# Mutating a minibinder against a MazG domain

The target was NTP pyrophosphohydrolase MazG putative catalytic core domain-containing protein.

Target sequence: MTTNNMKDDASISADNFDYIDGVVSQVYSLTTFIVANDNHKSMTEDTLRNLLWAASDRIGEVLANGVDMYNGEIPREQLKLEQLLIQAKTVLDALRNSEGFGGLLGDHLSNVIWLADGLLEDAIKELGKMSTRYYDDQAA

Starting binder sequence: MEDMGLSRREAMKVVKDLIDFFEFPFERNPGDESMKRAFLNVLELVMVDAREERMTTLYRMAARLYNRIKAS

Modelled complex:
């Protein structure tokens, strides 16, 4: 029986932070790449929909596994992080499922992706605040 | 890659994150041809940029992932 490795004890919180931080950074980099240097104009609608789907799916994994990175009292930054990820996923899902997506590539598409990109940037800032708080508590 | 206000170092991090981002989903869903084409298209753009900026390491990383995805 290898159930020892399946316990949800406190030693997993740092690994969970690193996982969430990595996923959010990667999704943010993807949304930045899509809109930066007009790269979205070099992509087909099918490519854009699949990239947005992949981004949404990775955020969904984080949300499904839970953003709980700290045992005990839930810090304000963790609640805000969860809200920002839900908002970013909602924007990406609305966009990739839109009927108008095929005819509205360009400034409208770019502006909506920038909205999700900004929400992810704010999520990264919350992770940074949690990192500072978390490691200061651990250093004691 | 200065057009977006990103430094060369920041652009390299974005590219590295993209390579990491694309590697994981493909291992989970190997056969999704639409997703495969999307990743290959992005990696082609990354390789063009890396070659123009003479980012040899990033180019090689992107090309390796491109070939692995294309062969899958």
């Amino acid at each position: 029986m290898t159930t020892n490795n399946m316990k949800d004890d406190a030693s997993i919180s740092a690994d969970n932070f690193d996982y969430i931080d990595g996923v959010v950074s990667q999704v943010y980099s993807l949304t930045t790449f899509i809109v930066a240097n007009d790269n979205h104009k070099s992509m087909t609608e099918d490519t854009l929909r699949n990239l947005l789907w992949a981004a949404s799916d990775r955020i969904g994994e984080v949300l499904a596994n839970g953003v709980d990175m700290y045992n005990g009292e839930i810090p304000r930054e963790q609640l805000k992080l969860e809200q920002l990820l839900i908002q970013a996923k909602t924007v990406l899902d609305a966009l990739r499922n839109s009927e108008g997506f095929g005819g509205l590539l360009g400034d409208h598409l770019s502006n909506v992706i920038w909205l999700a990109d900004g929400l992810l940037e704010d999520a990264i800032k919350e992770l940074g605040k949690m990192s500072t708080r978390y490691y200061d508590d651990q250093a004691a | 890659m200065e057009d977006m206000g990103l430094s060369r170092r920041e652009a390299m991090k974005v590219v590295k994150d993209l390579i990491d981002f694309f590697e994981f989903p493909f291992e989970r869903n190997p056969g999704d041809e639409s997703m495969k084409r999307a990743f290959l298209n992005v990696l082609e753009l990354v390789m063009v940029d890396a070659r123009e900026e003479r980012m040899t390491t990033l180019y090689r990383m992107a090309a390796r992932l491109y070939n692995r995805i294309k062969a899958s």

All structures and binding changes described here were computed predictions, not measurements.

1. The M4P/D17E/R37A mutant was compared with the starting binder, the first incumbent, and its predicted binding was judged worse. Binder D17 had hydrogen-bonded to target S25 and S29, and binder R37 had formed a salt bridge with target D46, which alanine cannot do. The mutant could not be placed reliably, so the cause remained uncertain.

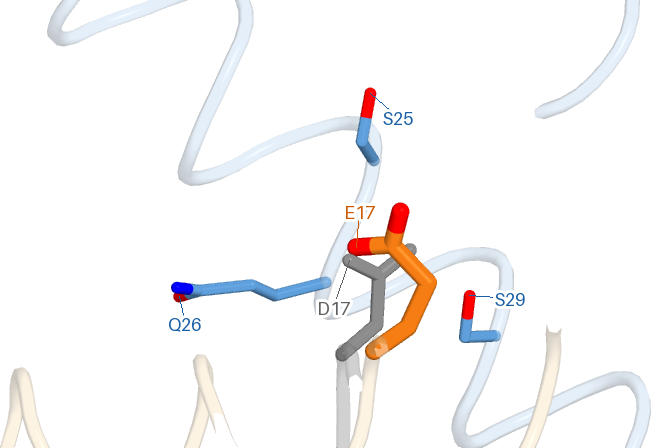
D17E is shown with the old side chain gray, the new one orange and target S25, Q26 and S29 blue. These views use one predicted model apiece and draw its polar contacts as dashes; the discussion ignores those that don't recur across predictions.

2. For M1L/F22L/P25I, the predicted change in binding was a large increase, and this mutant became the incumbent. In the binder's opening loop, L1 gained contact with target A36 and a backbone hydrogen bond to target N37. In helix 1, L22 gave up packing against target L30 and L51, while I25 settled against target A54 and R58. Replacing proline may also have steadied the helix, but no mutation could be credited alone.

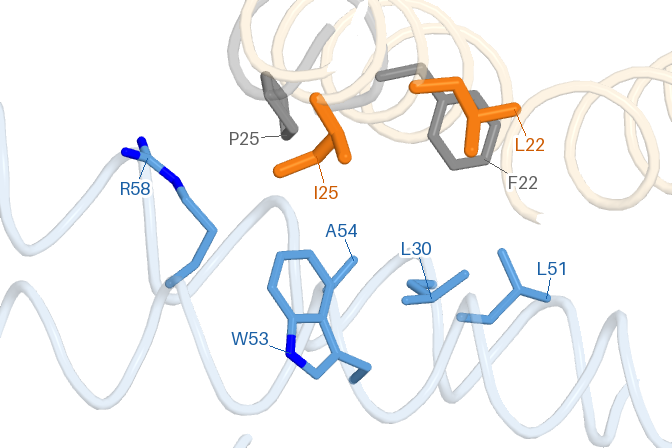
P25I and F22L are shown with target L30, L51, W53, A54 and R58.

3. Under R37F/F39Y/N41S, all in helix 2, modelled affinity moved upward, and all three mutations were carried forward. Binder F37 only grazed the target, Y39 lacked phenylalanine's contact with target L51, and S41 lost asparagine's hydrogen bonds. These changes did not explain the gain, although elsewhere binder L18, F21 and M35 picked up contacts with target S29, A55 and N50, respectively.

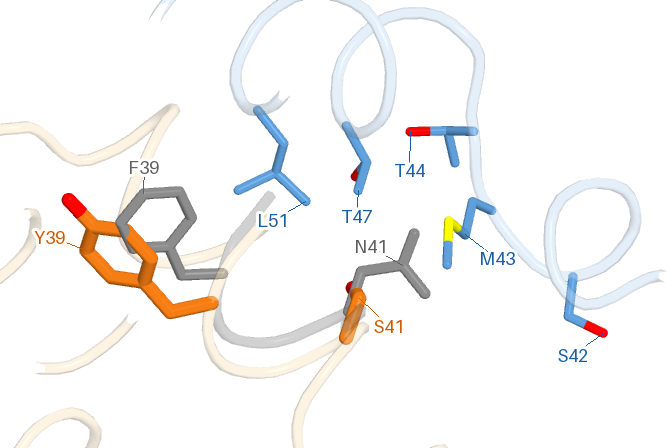
N41S and F39Y are shown with target S42, M43, T44, T47 and L51.

4. Introduced into the incumbent, V14Q/D17Q/A38M produced a large loss in predicted binding. Binder Q14 hydrogen-bonded to target S29 but left target T32, Q17 only brushed target S25, and M38 extended to target N50. The longer side chains may have disturbed a close fit between helices, despite adding contacts.

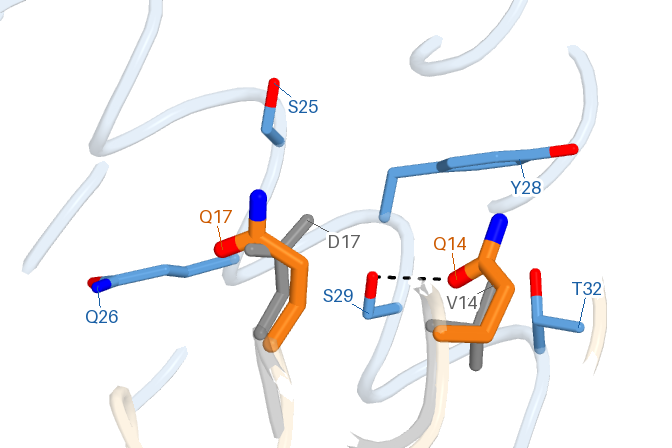
V14Q and D17Q are shown with target S25, Q26, Y28, S29 and T32.

5. The binder with F24W was predicted to fall far short of the incumbent. Both rings lay against target R58 from helix 1, but nearby binder F21 exchanged contact with target A54 for target V27 and R58. The bulkier indole plausibly upset the packing of its neighbours.

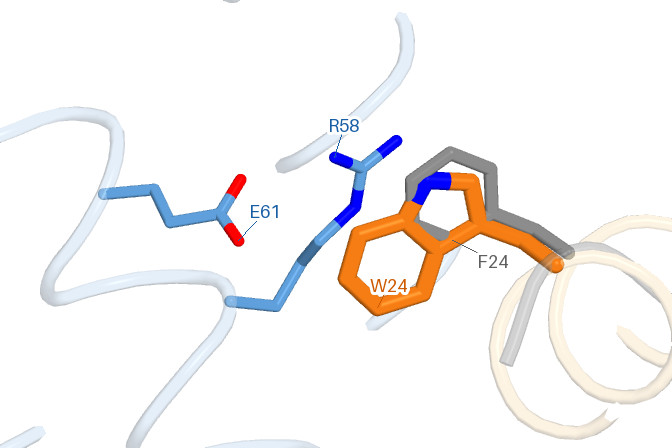
F24W is shown with target R58 and E61.

6. The L1N mutant was weighed against the incumbent, and its computed binding was far worse. Leucine had rested on target A36, whereas asparagine found no lasting partner. Binder D3 also lost its hold on target N37, and binder M4 on target T32, suggesting that the nonpolar leucine helped seat the whole loop.

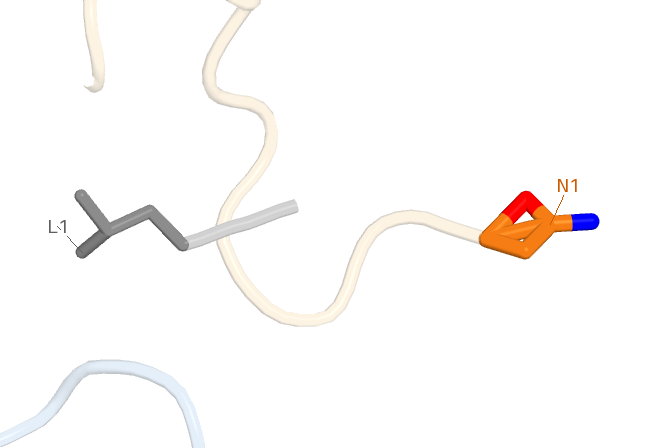
L1N is shown with the old binder laid onto the new pose and no target residue near enough to draw.

7. For F21Y/S34N/D49F, the modelled change in binding was a large decrease. Binder Y21 hydrogen-bonded to the backbone of target A55 but lost phenylalanine's packing against target A54 and A55. Binder positions 34 and 49 stayed marginal to the interface. A hydroxyl may suit that nonpolar patch poorly, though F21Y was not tested alone.

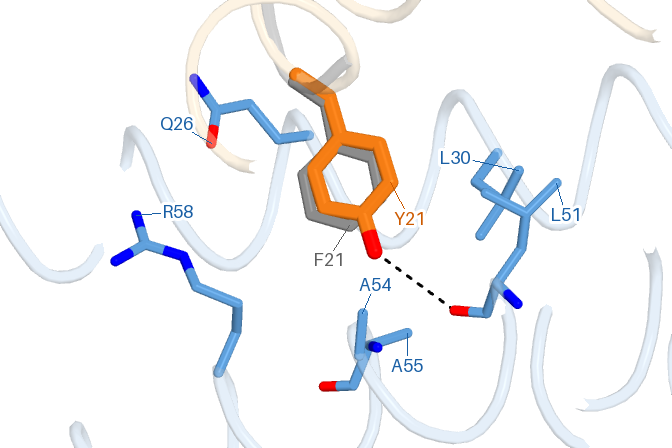
F21Y is shown with target Q26, L30, L51, A54, A55 and R58.

8. Under D3F/D17E/S41N, predicted affinity dropped sharply. In the binder's loop, F3 lost aspartate's contact with target A36 and its hydrogen bond to the backbone of target N37. Binder E17 made only glancing contacts, while N41 regained hydrogen bonds to target S42, T44 and T47. Any benefit from those bonds was apparently outweighed.

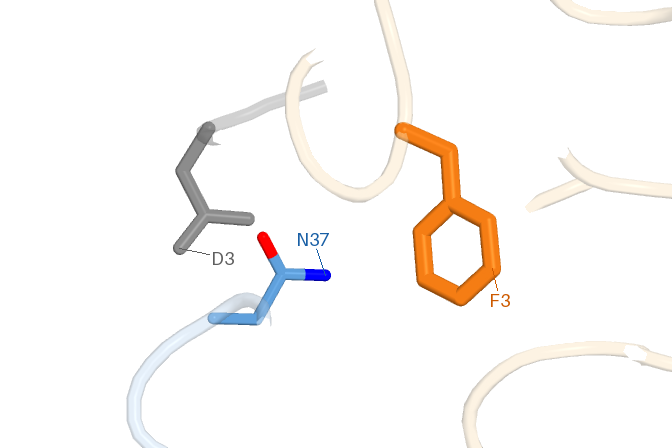
D3F is shown with target N37, the old binder laid onto the new pose.

9. Placed in the incumbent, L1Q/L6W/V46W produced a large loss in computed binding. No trustworthy arrangement of the complex emerged, so the new contacts were unknown. Binder L1 had met target A36, L6 had skimmed target Y28 and T32, and V46 had leaned on target F33, where tryptophan may have been too large.

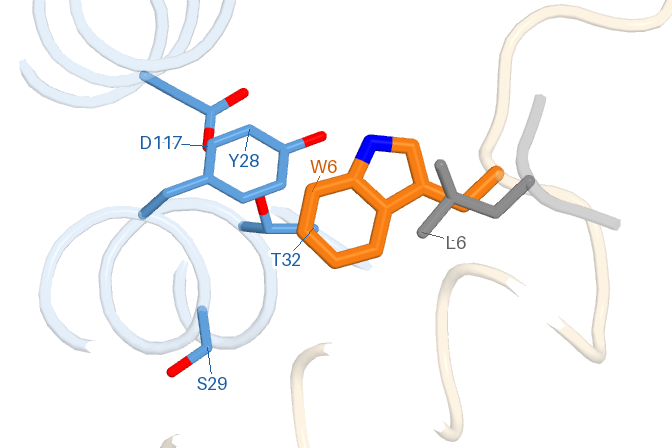
L6W is shown with target Y28, S29, T32 and D117, the mutant laid onto the incumbent's pose.

10. The binder with L1M/F21V/V42K was expected to underperform the incumbent by a wide margin, and its placement was uncertain. Binder F21 had spanned target Q26, L30, A54 and A55, a reach that valine probably could not match. V42K also put a charge where valine had met the hydrophobic target residues F33 and L51.

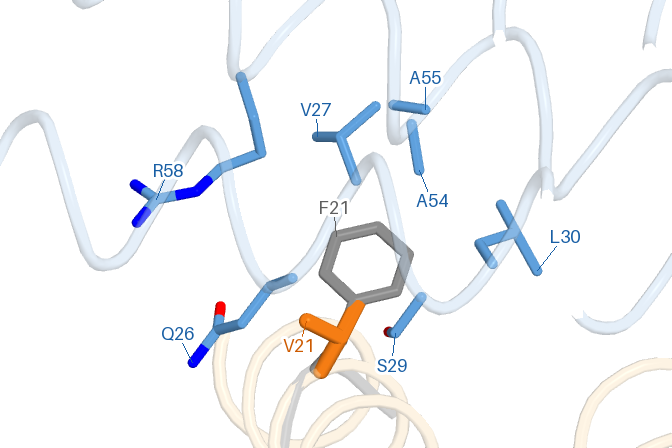
F21V is shown with target Q26, L30, A54 and A55, the mutant laid onto the incumbent's pose.

11. The S41N mutant was set against the incumbent, and its predicted binding was judged better, so the mutation was kept. Serine had scarcely reached target T47. The longer asparagine lay against it and hydrogen-bonded both to it and to the backbone of target S42 and T44. This reversion suggested that mutant 3 had improved despite N41S, and that mutant 8 had suffered from D3F, D17E or both.

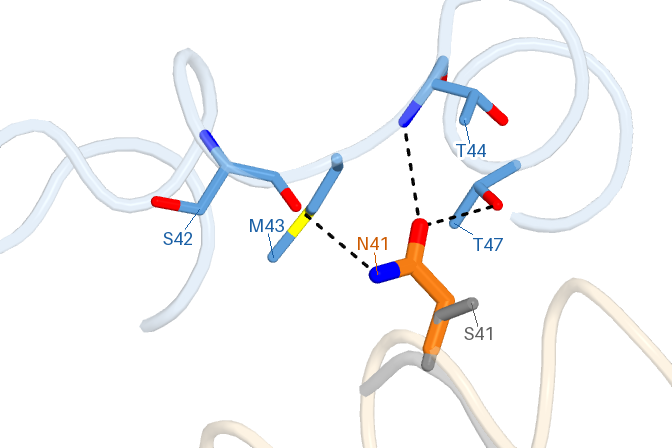
S41N is shown with target S42, M43, T44 and T47.

12. For K13F/A38G/Y39F, the computed change in binding was a steep decrease. Binder F13 remained peripheral and F39 kept contact with target L51, but G38 lost alanine's snug fit against target T47 and L51. Binder N41 also lost hydrogen bonds to target T44 and T47. Glycine may have left a gap or loosened helix 2, though its effect was not isolated.

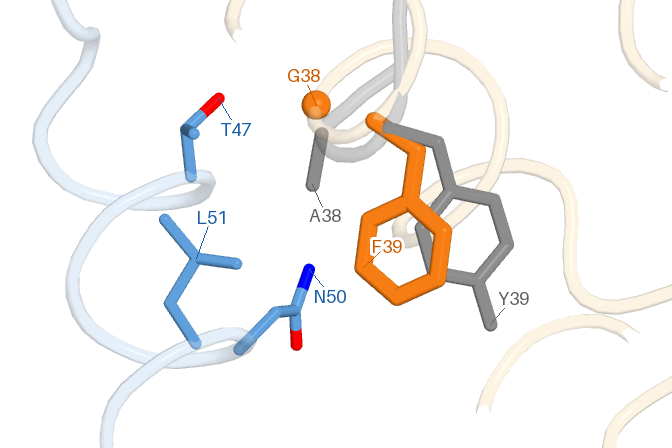
A38G and Y39F are shown with target T47, N50 and L51.

13. Under K13R/D17T/A38S, modelled affinity hardly moved, and the incumbent stayed. Binder R13 had no stable partner, T17 touched target S25, Q26 and S29, and S38 traded contact with target L51 for a hydrogen bond to target N50. Binder F21 and I25 both left target A54, so gains and losses may have cancelled.

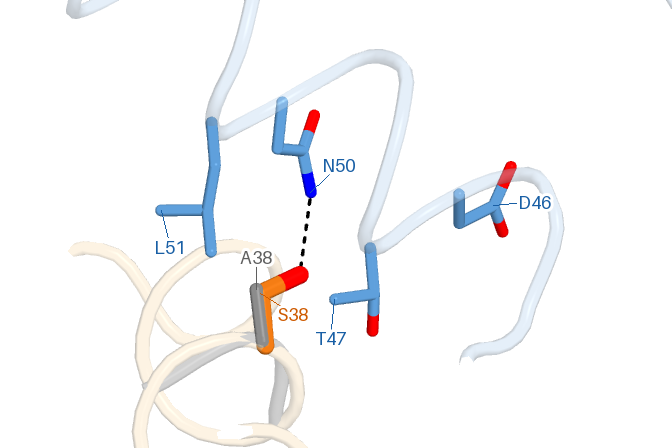
A38S is shown with target D46, T47, N50 and L51.

14. Added to the incumbent, D17Q/F24W/V46D produced a large loss in predicted binding. The complex could not be modelled with confidence. F24W had already been unfavorable alone, and V46D replaced a nonpolar partner of target F33 with a carboxylate, which would probably be costly to bury.

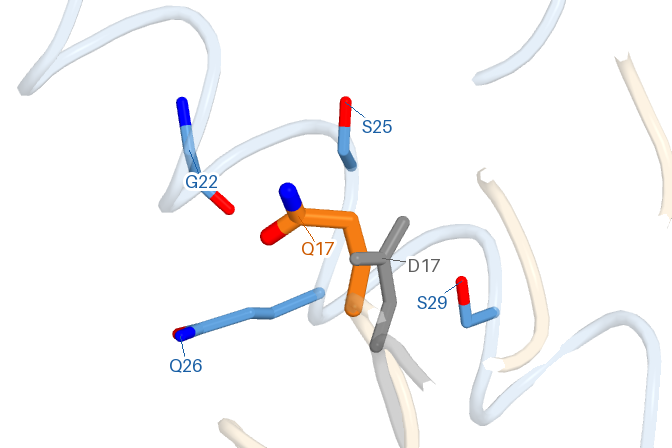
D17Q is shown with target G22, S25, Q26 and S29.

15. The binder with A38K was predicted to trail far behind the incumbent. Lysine formed a salt bridge with target D46 but lost alanine's contact with target L51. Binder Y39 also came away from that leucine, and binder I25 from target A54. The new charge pair apparently could not repay the disruption of close hydrophobic packing.

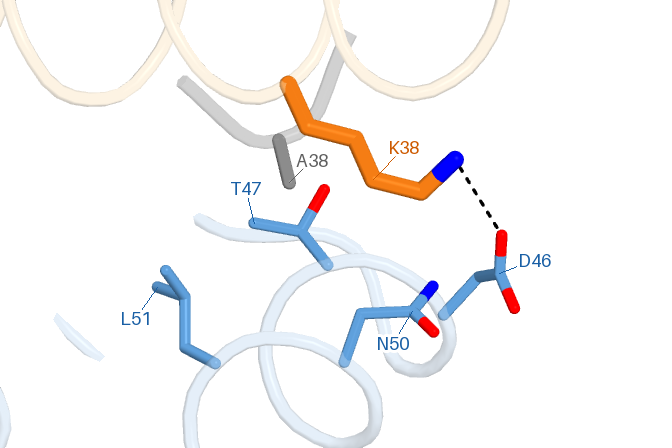
A38K is shown with target D46, T47, N50 and L51.

16. The L18N/M35W/A38L mutant was compared with the incumbent, and its computed binding was judged far worse. It had no dependable binding geometry. Binder L18 had nestled against target L30 and F33, an unlikely home for polar asparagine, while larger residues at binder positions 35 and 38 may have crowded target T47, N50 and L51.

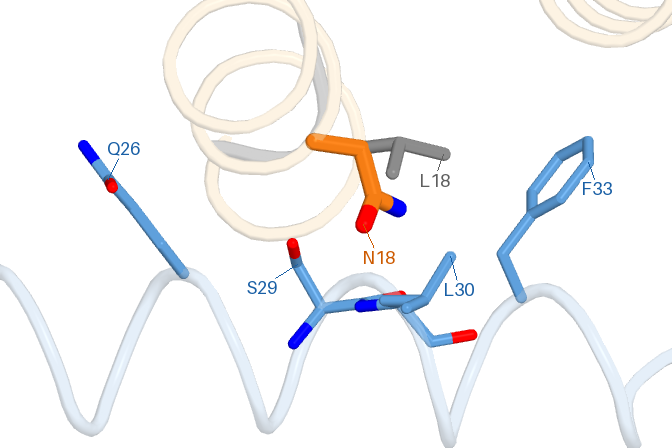
L18N is shown with target Q26, S29, L30 and F33, the mutant laid onto the incumbent's pose.

The best design overall was mutant 11, which differed from the start by M1L/F22L/P25I/R37F/F39Y. Its predicted binding was far better than that of the starting binder, and its interface was modelled with confidence.

Final sequence: LEDMGLSRREAMKVVKDLIDFLEFIFERNPGDESMKFAYLNVLELVMVDAREERMTTLYRMAARLYNRIKAS

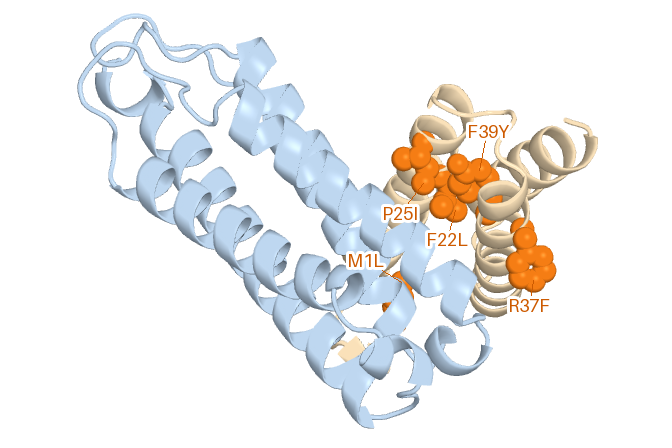
The final complex is shown with the target pale blue, the binder pale orange and side chains that differ from the start as orange spheres.

Against this target, the predictions favored a closely fitted nonpolar face. Binder L18 and F21 covered target L30, F21 and I25 met target A54, and L18, V42, L45 and V46 surrounded target F33. Binder position 38, facing target T47 and L51, appeared to need a small side chain: alanine served, and serine was tolerated in one combination. Beside target R58, phenylalanine was preferred to tryptophan at binder position 24.

Around that face, the predictions favored asparagine at binder position 41, hydrogen-bonding to target S42, T44 and T47. They also favored a binder loop seated on target A36 and N37, with aspartate at position 3 and leucine at position 1, although L1 was not itself among the final contacts. They disfavored lysine at binder position 38 and, on the weaker evidence of combined mutations, glycine or bulky residues there and added polarity or charge at binder positions 18, 21, 42 and 46.